The target is the Mos1 transposase HTH domain-containing protein from Rhynchophorus ferrugineus.

Target sequence: MDKKEFRVLIKYCFLKGKNTVEAKTWLDAEFSDTAPRKSTIKDWYAKFRRDEMSTEDGERSGCPKEVAADDNI

Starting minibinder: DEEEEEEELKKPKKRKRKLLILIIILRLILMDLMMMARRILRAGGGGPPAAARRMIKQIIDLKGEAKELIKRLKKQIAEIEEELQEEEEEQ

This is the structural model for those sequences.
Amino acid sequence: MDKKEFRVLIKYCFLKGKNTVEAKTWLDAEFSDTAPRKSTIKDWYAKFRRDEMSTEDGERSGCPKEVAADDNI
Amino acid sequence: DEEEEEEELKKPKKRKRKLLILIIILRLILMDLMMMARRILRAGGGGPPAAARRMIKQIIDLKGEAKELIKRLKKQIAEIEEELQEEEEEQ
């Protein structure tokens, strides 16, 4: 199995909100003997979490609602 | 699932089957990703918030990667089919 194939599948599980156990279970059901190891899934999840944190900027998790802010102008 | 002492001659056939399964799964993923993005966009009452925009970007990027992978797998399958057809004709 190509590493790019695993990356796409594992990223999908990550975006769906599956934990590594759920992702491993799903991949085993779909691919059986060619599914990635759980350690591989954990490594990719760590990378994706790092990427998510870099895009989040680590500040406000939500933007303030601007619906009321227009009144101040 | 039978495979005897002729497994060496059946490796391209087994590889093709695995690639076909992967393509089916990737197509299902593409459909689900599209639905995920649609739900996010429909839920945005005045435009999606920053977290929703980040999720949509991740979805779009993954859709592109999945589509590219499908194209590569189809090429690999076509090569395997050509090999299998040549084997059959020379048999």

All structures and binding changes described here were predicted by a computational model, and none was measured.

## R54Q and L62Q

In the starting binder's second helix, Arg54 rested against target Glu56, while Leu62 nestled among target Val8, Lys11, Tyr12 and Leu15. Modeling suggested that, upon R54Q and L62Q, the binder lost affinity, so the starting design remained the current lead.

Both glutamines hydrogen-bonded to the target backbone, but Gln62 no longer reached Tyr12. A polar amide probably suited this greasy patch less well than leucine, though R54Q may also have contributed.

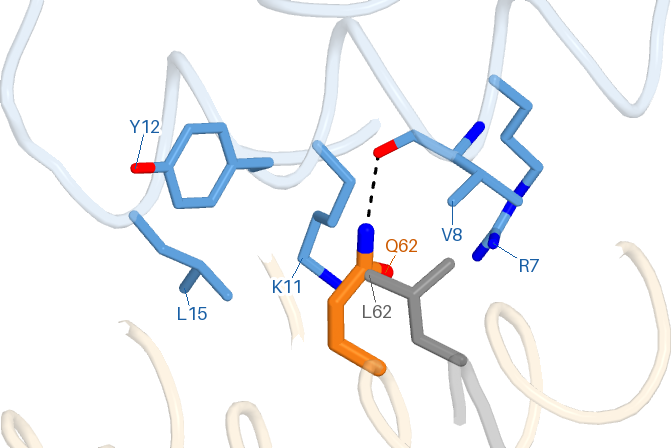
L62Q beside target Arg7, Val8, Lys11, Tyr12 and Leu15, with the old side chain gray, the new one orange and target residues blue. Throughout, dashed lines are the polar contacts of just the one model drawn; the text follows the consensus of the predictions, so the two can differ.

## L33R and I59E

Binder Leu33, in the first helix, lay against target Tyr12, and Ile59, in the second, grazed target Leu15. The variant with L33R and I59E was predicted to underperform the current lead.

Arg33 still met Tyr12 but brought its positive charge close to target Lys16, a plausible source of repulsion. Glu59 remained peripheral.

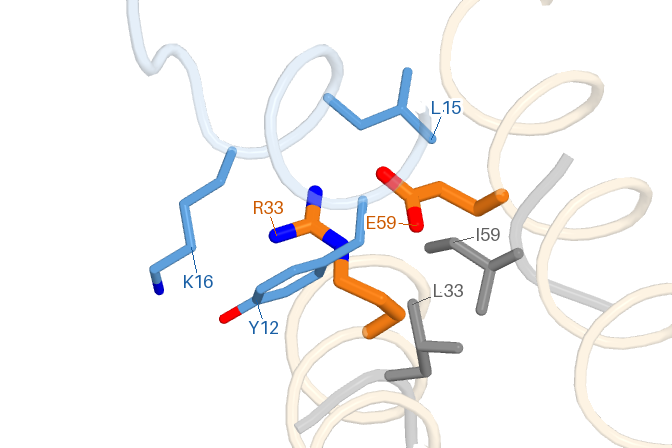
L33R and I59E with target Tyr12, Leu15 and Lys16.

## I21R and M55Y

Next came I21R and M55Y, where binder Ile21 had only brushed target Glu30 and Met55 had skimmed target Leu15. The result was a tighter predicted binder, and it became the current lead.

Tyr55 settled against Leu15 and hydrogen-bonded to its backbone, while Arg21 hardly engaged Glu30 and binder Lys18 left target Thr34. Tyrosine's combination of ring and hydroxyl may explain the gain, although neither mutation was tested alone.

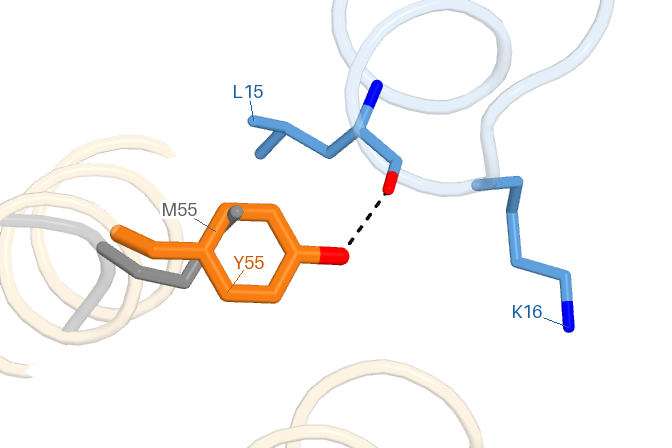
M55Y with target Leu15 and Lys16.

## L62S and E83M

L62S shortened the leucine lying among target Val8, Lys11, Tyr12 and Leu15, and E83M replaced a glutamate with no lasting target contact. Computationally, this variant bound unfavorably compared with the current lead.

Ser62 scarcely reached Lys11 and Leu15, Met83 found no partner, and the binder shifted on the target. As with glutamine, the likely problem was the loss of leucine's hydrophobic bulk.

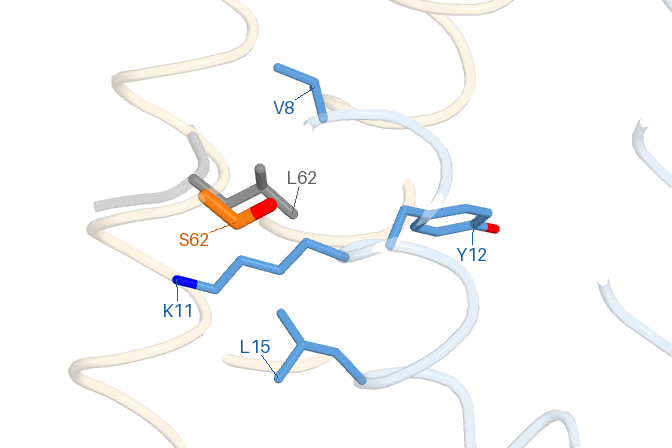
L62S near target Val8, Lys11, Tyr12 and Leu15, with the old binder overlaid on the new pose.

## E8R and I25V

In the binder's first helix, Glu8 had no stable target partner, whereas Ile25 pressed against target Trp26, Glu30 and Phe31. Modeling suggested that E8R and I25V raised affinity, and both were carried forward.

Val25 kept the same neighbors, Arg8 stayed unengaged, and binder Arg54 lost a salt bridge to target Glu56. These contacts do not explain the gain.

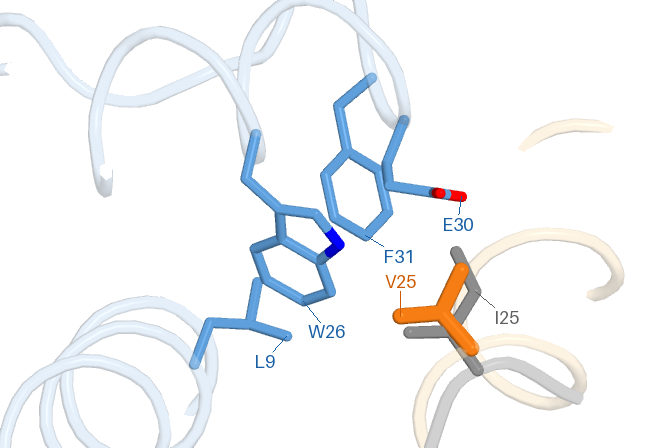
I25V with target Leu9, Trp26, Glu30 and Phe31.

## L33F, A66M and L73F

Binder Leu33 leaned on target Tyr12, while Ala66 and Leu73 lightly touched target Val8 and Glu5, respectively. With L33F, A66M and L73F, the binder was predicted to fall far short of the current lead.

Each larger side chain made contact with its neighbor, but binder Leu22 lost target Glu5 and Leu9, and binder Leu62 lost target Leu15. The added bulk may have disturbed the surrounding fit.

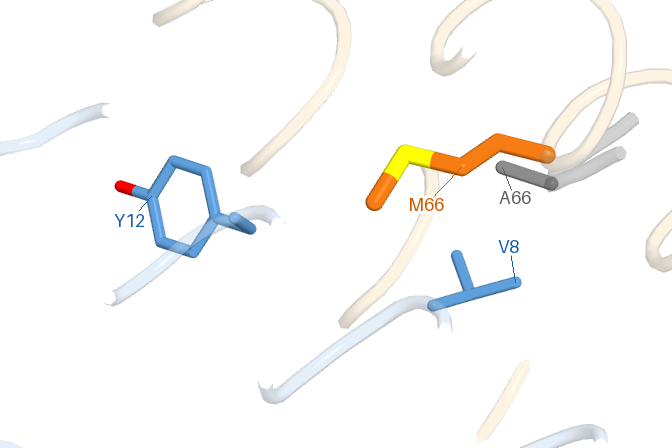
A66M with target Val8 and Tyr12.

## L22N, L26W and I29R

This variant combined L22N, L26W and I29R along the first helix. Leu22 had contacted target Glu5, Leu9 and Phe31, Leu26 had grazed target Val8 and Leu9, and Ile29 had rested on target Tyr12 and Trp26. The result was a far looser binder in the model.

Trp26 pressed onto Val8 and Leu9 and Arg29 hydrogen-bonded to Tyr12, but Asn22 retained only Phe31 and the binder moved. Adding polarity and bulk probably spoiled a well-matched hydrophobic stripe.

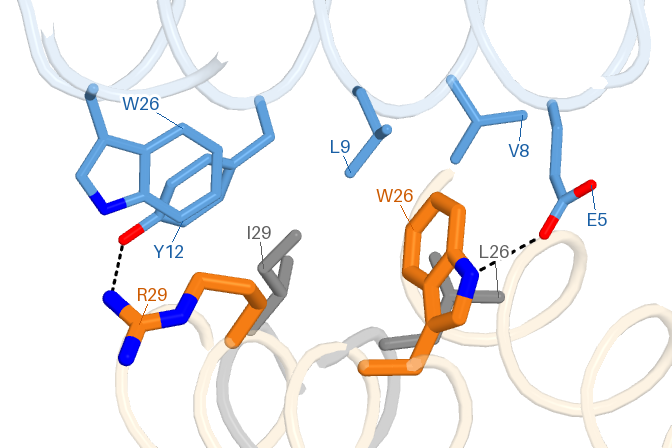
I29R and L26W with target Glu5, Val8, Leu9, Tyr12 and Trp26.

## K14R and E87V

Neither Lys14 nor Glu87 of the binder touched the target consistently. Computationally, the variant carrying K14R and E87V bound comparably to the current lead, and it was not kept. The replacements also stayed clear of the interface, which likely explains the tie.

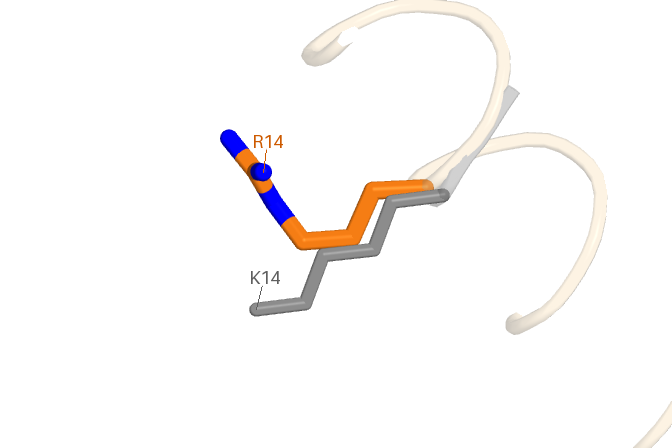
K14R, with the old binder overlaid on the new pose and no target residue near enough to draw.

## L33Y and Y55I

Binder Leu33 sat against target Tyr12, and binder Tyr55 held target Leu15 through packing and a backbone hydrogen bond. Modeling suggested that, upon L33Y and Y55I, affinity fell sharply.

Tyr33 kept the Tyr12 contact, but Ile55, whose side chain cannot hydrogen-bond, let go of the target. That loss is a plausible cause, although both variants with an aromatic residue at binder position 33 fared very poorly.

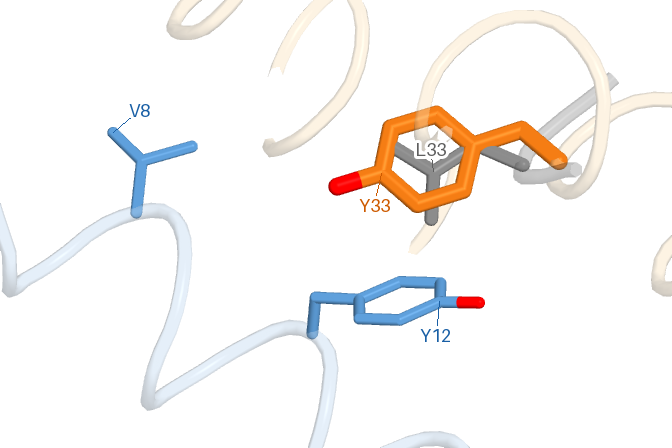
L33Y with target Val8 and Tyr12.

## E65L and L69F

On the binder's second helix, Glu65 formed a salt bridge with target Arg7, and Leu69 lay against target Glu5 and Val8. The variant with E65L and L69F was predicted to trail the current lead.

Leu65 merely brushed Val8, Phe69 kept leucine's partners, and the binder changed position. Losing the charge pair may have hurt, as may fitting in the larger ring.

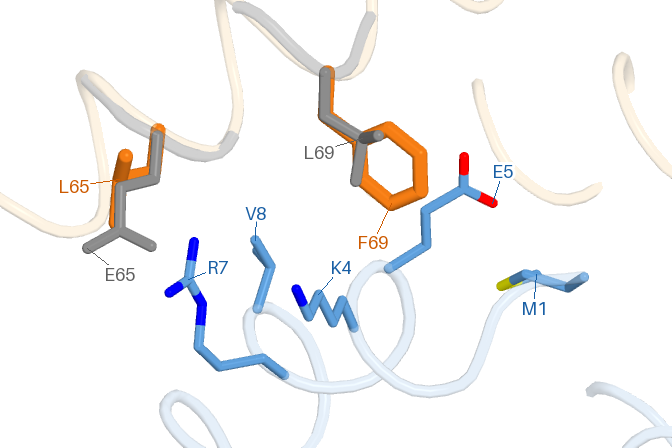
L69F and E65L with target Met1, Lys4, Glu5, Arg7 and Val8.

## K18R, I29M and Y55R

Here K18R, I29M and Y55R were evaluated together. Lys18 had touched target Thr34, Ile29 target Tyr12 and Trp26, and Tyr55 target Leu15. The resulting binder was predicted to be looser than the current lead.

Arg55 preserved tyrosine's contacts, but Arg18 hardly reached Thr34 and Met29 traded Trp26 for target Val8. Binder Gln58 also lost its hydrogen bond to target Lys11. Compact isoleucine may fit position 29 better than long, flexible methionine or arginine, though its effect was never isolated.

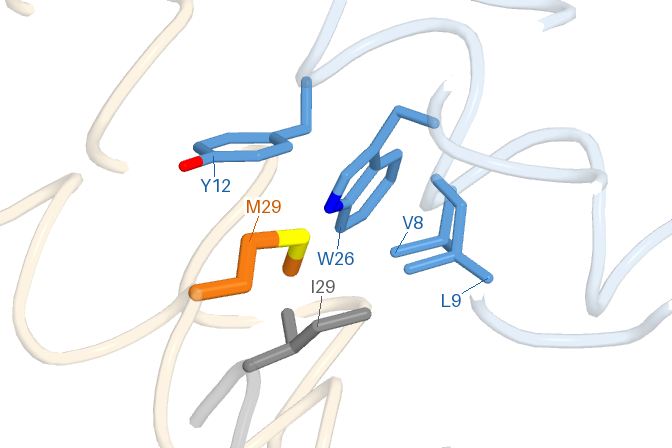
I29M with target Val8, Leu9, Tyr12 and Trp26.

## E3A, E7R and E65Q

E3A and E7R replaced binder glutamates outside the interface, while E65Q neutralized the one paired with target Arg7. Computationally, this variant bound less favorably than the current lead.

Only Gln65 among the new residues engaged the target, making a hydrogen bond in place of the salt bridge. Together with E65L, this suggests that negative charge matters there.

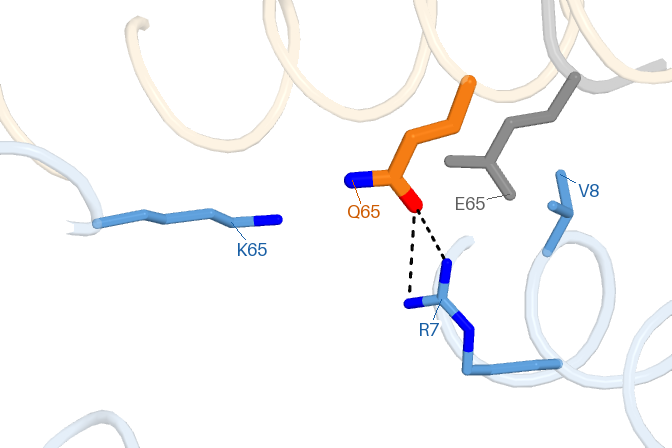
E65Q with target Arg7, Val8 and Lys65.

## A66V and R72D

Binder Ala66 just reached target Val8, and binder Arg72 formed a salt bridge with target Asp2. Modeling suggested that, with A66V and R72D, the binder roughly retained its affinity, and the current lead stayed unchanged.

Val66 remained a marginal contact and Asp72 disengaged. This salt bridge apparently contributed little, perhaps because water competes well for such charges.

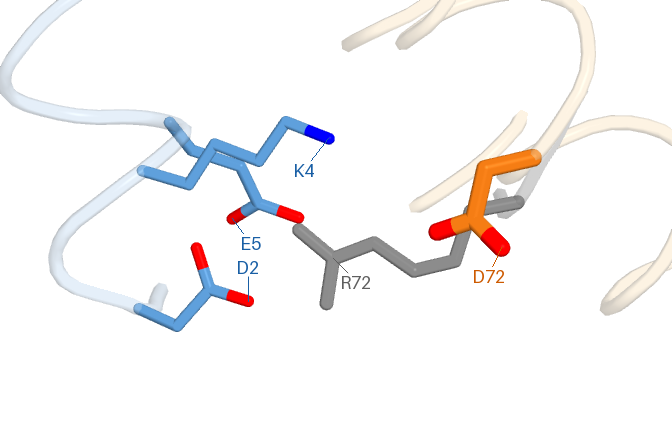
R72D with target Asp2, Lys4 and Glu5.

## E2R, L19K and K63M

Binder Glu2, Leu19 and Lys63 all lacked persistent target contacts. The variant with E2R, L19K and K63M was predicted to outbind the current lead and took its place.

The new residues made no lasting contacts either, and binder Leu62 lost target Leu15, so the interface offers no clear explanation.

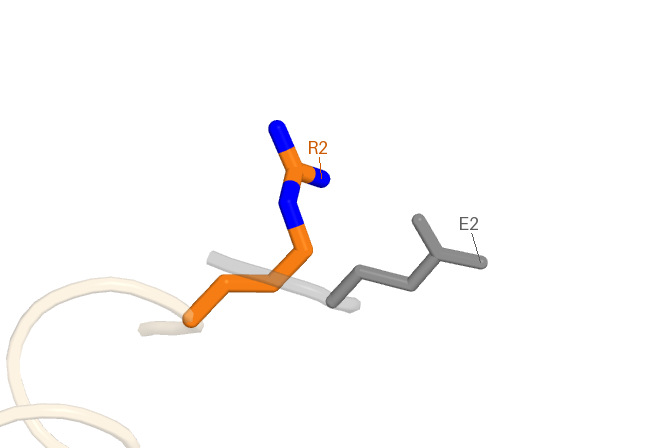
E2R, with the old binder overlaid on the new pose and no target residue close enough to show.

## D32Q and M36W

D32Q and M36W altered the first helix, where Asp32 hydrogen-bonded to target Tyr12 and paired with target Lys16, and Met36 covered target Leu15 and Lys16. This made a far looser predicted binder than the current lead.

Gln32 still touched Tyr12 but lost both the hydrogen bond and the salt bridge. Trp36 kept methionine's partners and added target Ala68. The missing polar interactions are a likely cause, though tryptophan's bulk could share the blame.

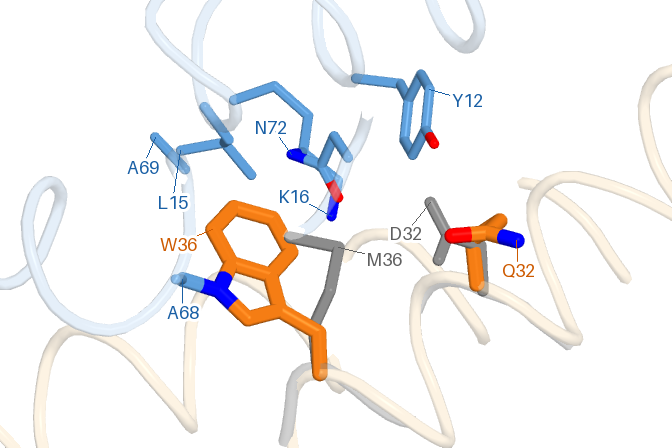
M36W and D32Q near target Tyr12, Leu15, Lys16, Ala68, Ala69 and Asn72, with the old binder overlaid on the new pose.

## L22P and I59L

Binder Leu22 fitted against target Glu5, Leu9 and Phe31, while Ile59 skimmed target Leu15. Computationally, the binder carrying L22P and I59L bound unfavorably compared with the current lead.

Leu59 made fuller contact with Leu15, but Pro22 exchanged Glu5 and Leu9 for target Met1. Like asparagine, proline probably could not fill leucine's place, and it also tends to distort helices.

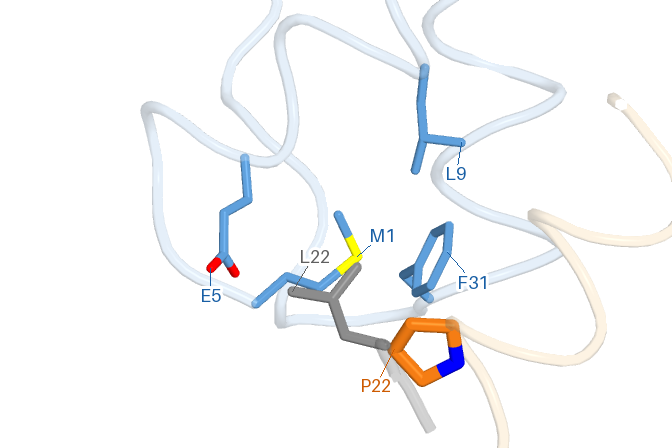
L22P with target Met1, Glu5, Leu9 and Phe31.

## The final design

The best design carried I21R, M55Y, E8R, I25V, E2R, L19K and K63M. It was predicted to bind far better than the starting design, with a confidently modeled interface.

Final sequence: DREEEEERLKKPKKRKRKKLRLIIVLRLILMDLMMMARRILRAGGGGPPAAARRYIKQIIDLMGEAKELIKRLKKQIAEIEEELQEEEEEQ

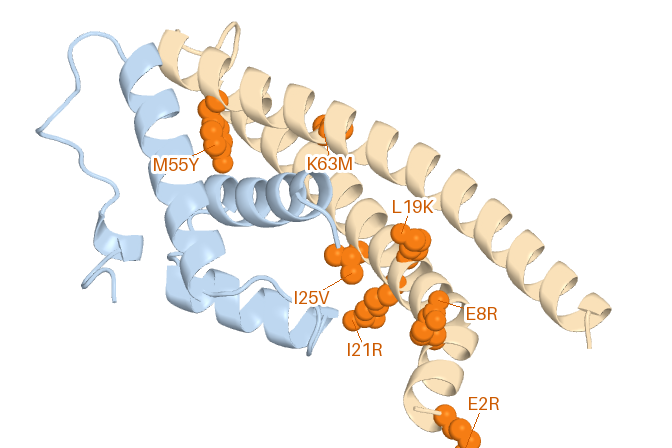
The final complex, with the target pale blue, the binder pale orange and side chains that differ from the start as orange spheres.

## What this target wants

The predictions favor moderately sized hydrophobic side chains along both binder helices. On the first, Leu22, Val25, Ile29 and Leu33 covered target Leu9, Tyr12, Trp26 and Phe31, and Met36 met target Leu15. On the second, Leu62 and Leu69 flanked target Val8.

Around that core, they favor acidic residues at binder positions 32 and 65, facing target Lys16 and Arg7, and a residue such as tyrosine at 55 that both packs against target Leu15 and hydrogen-bonds to its backbone. In the final model, binder Gln58 also hydrogen-bonded to target Lys11, and binder Arg21 paired with target Glu30. The salt bridge from binder Arg72 appeared dispensable.

The predictions disfavor polar residues at binder positions 22 and 62, proline at 22, long side chains at 29, arginine or aromatics at 33, and crowding the core with larger residues. Because every variant combined mutations, these preferences remain inferences.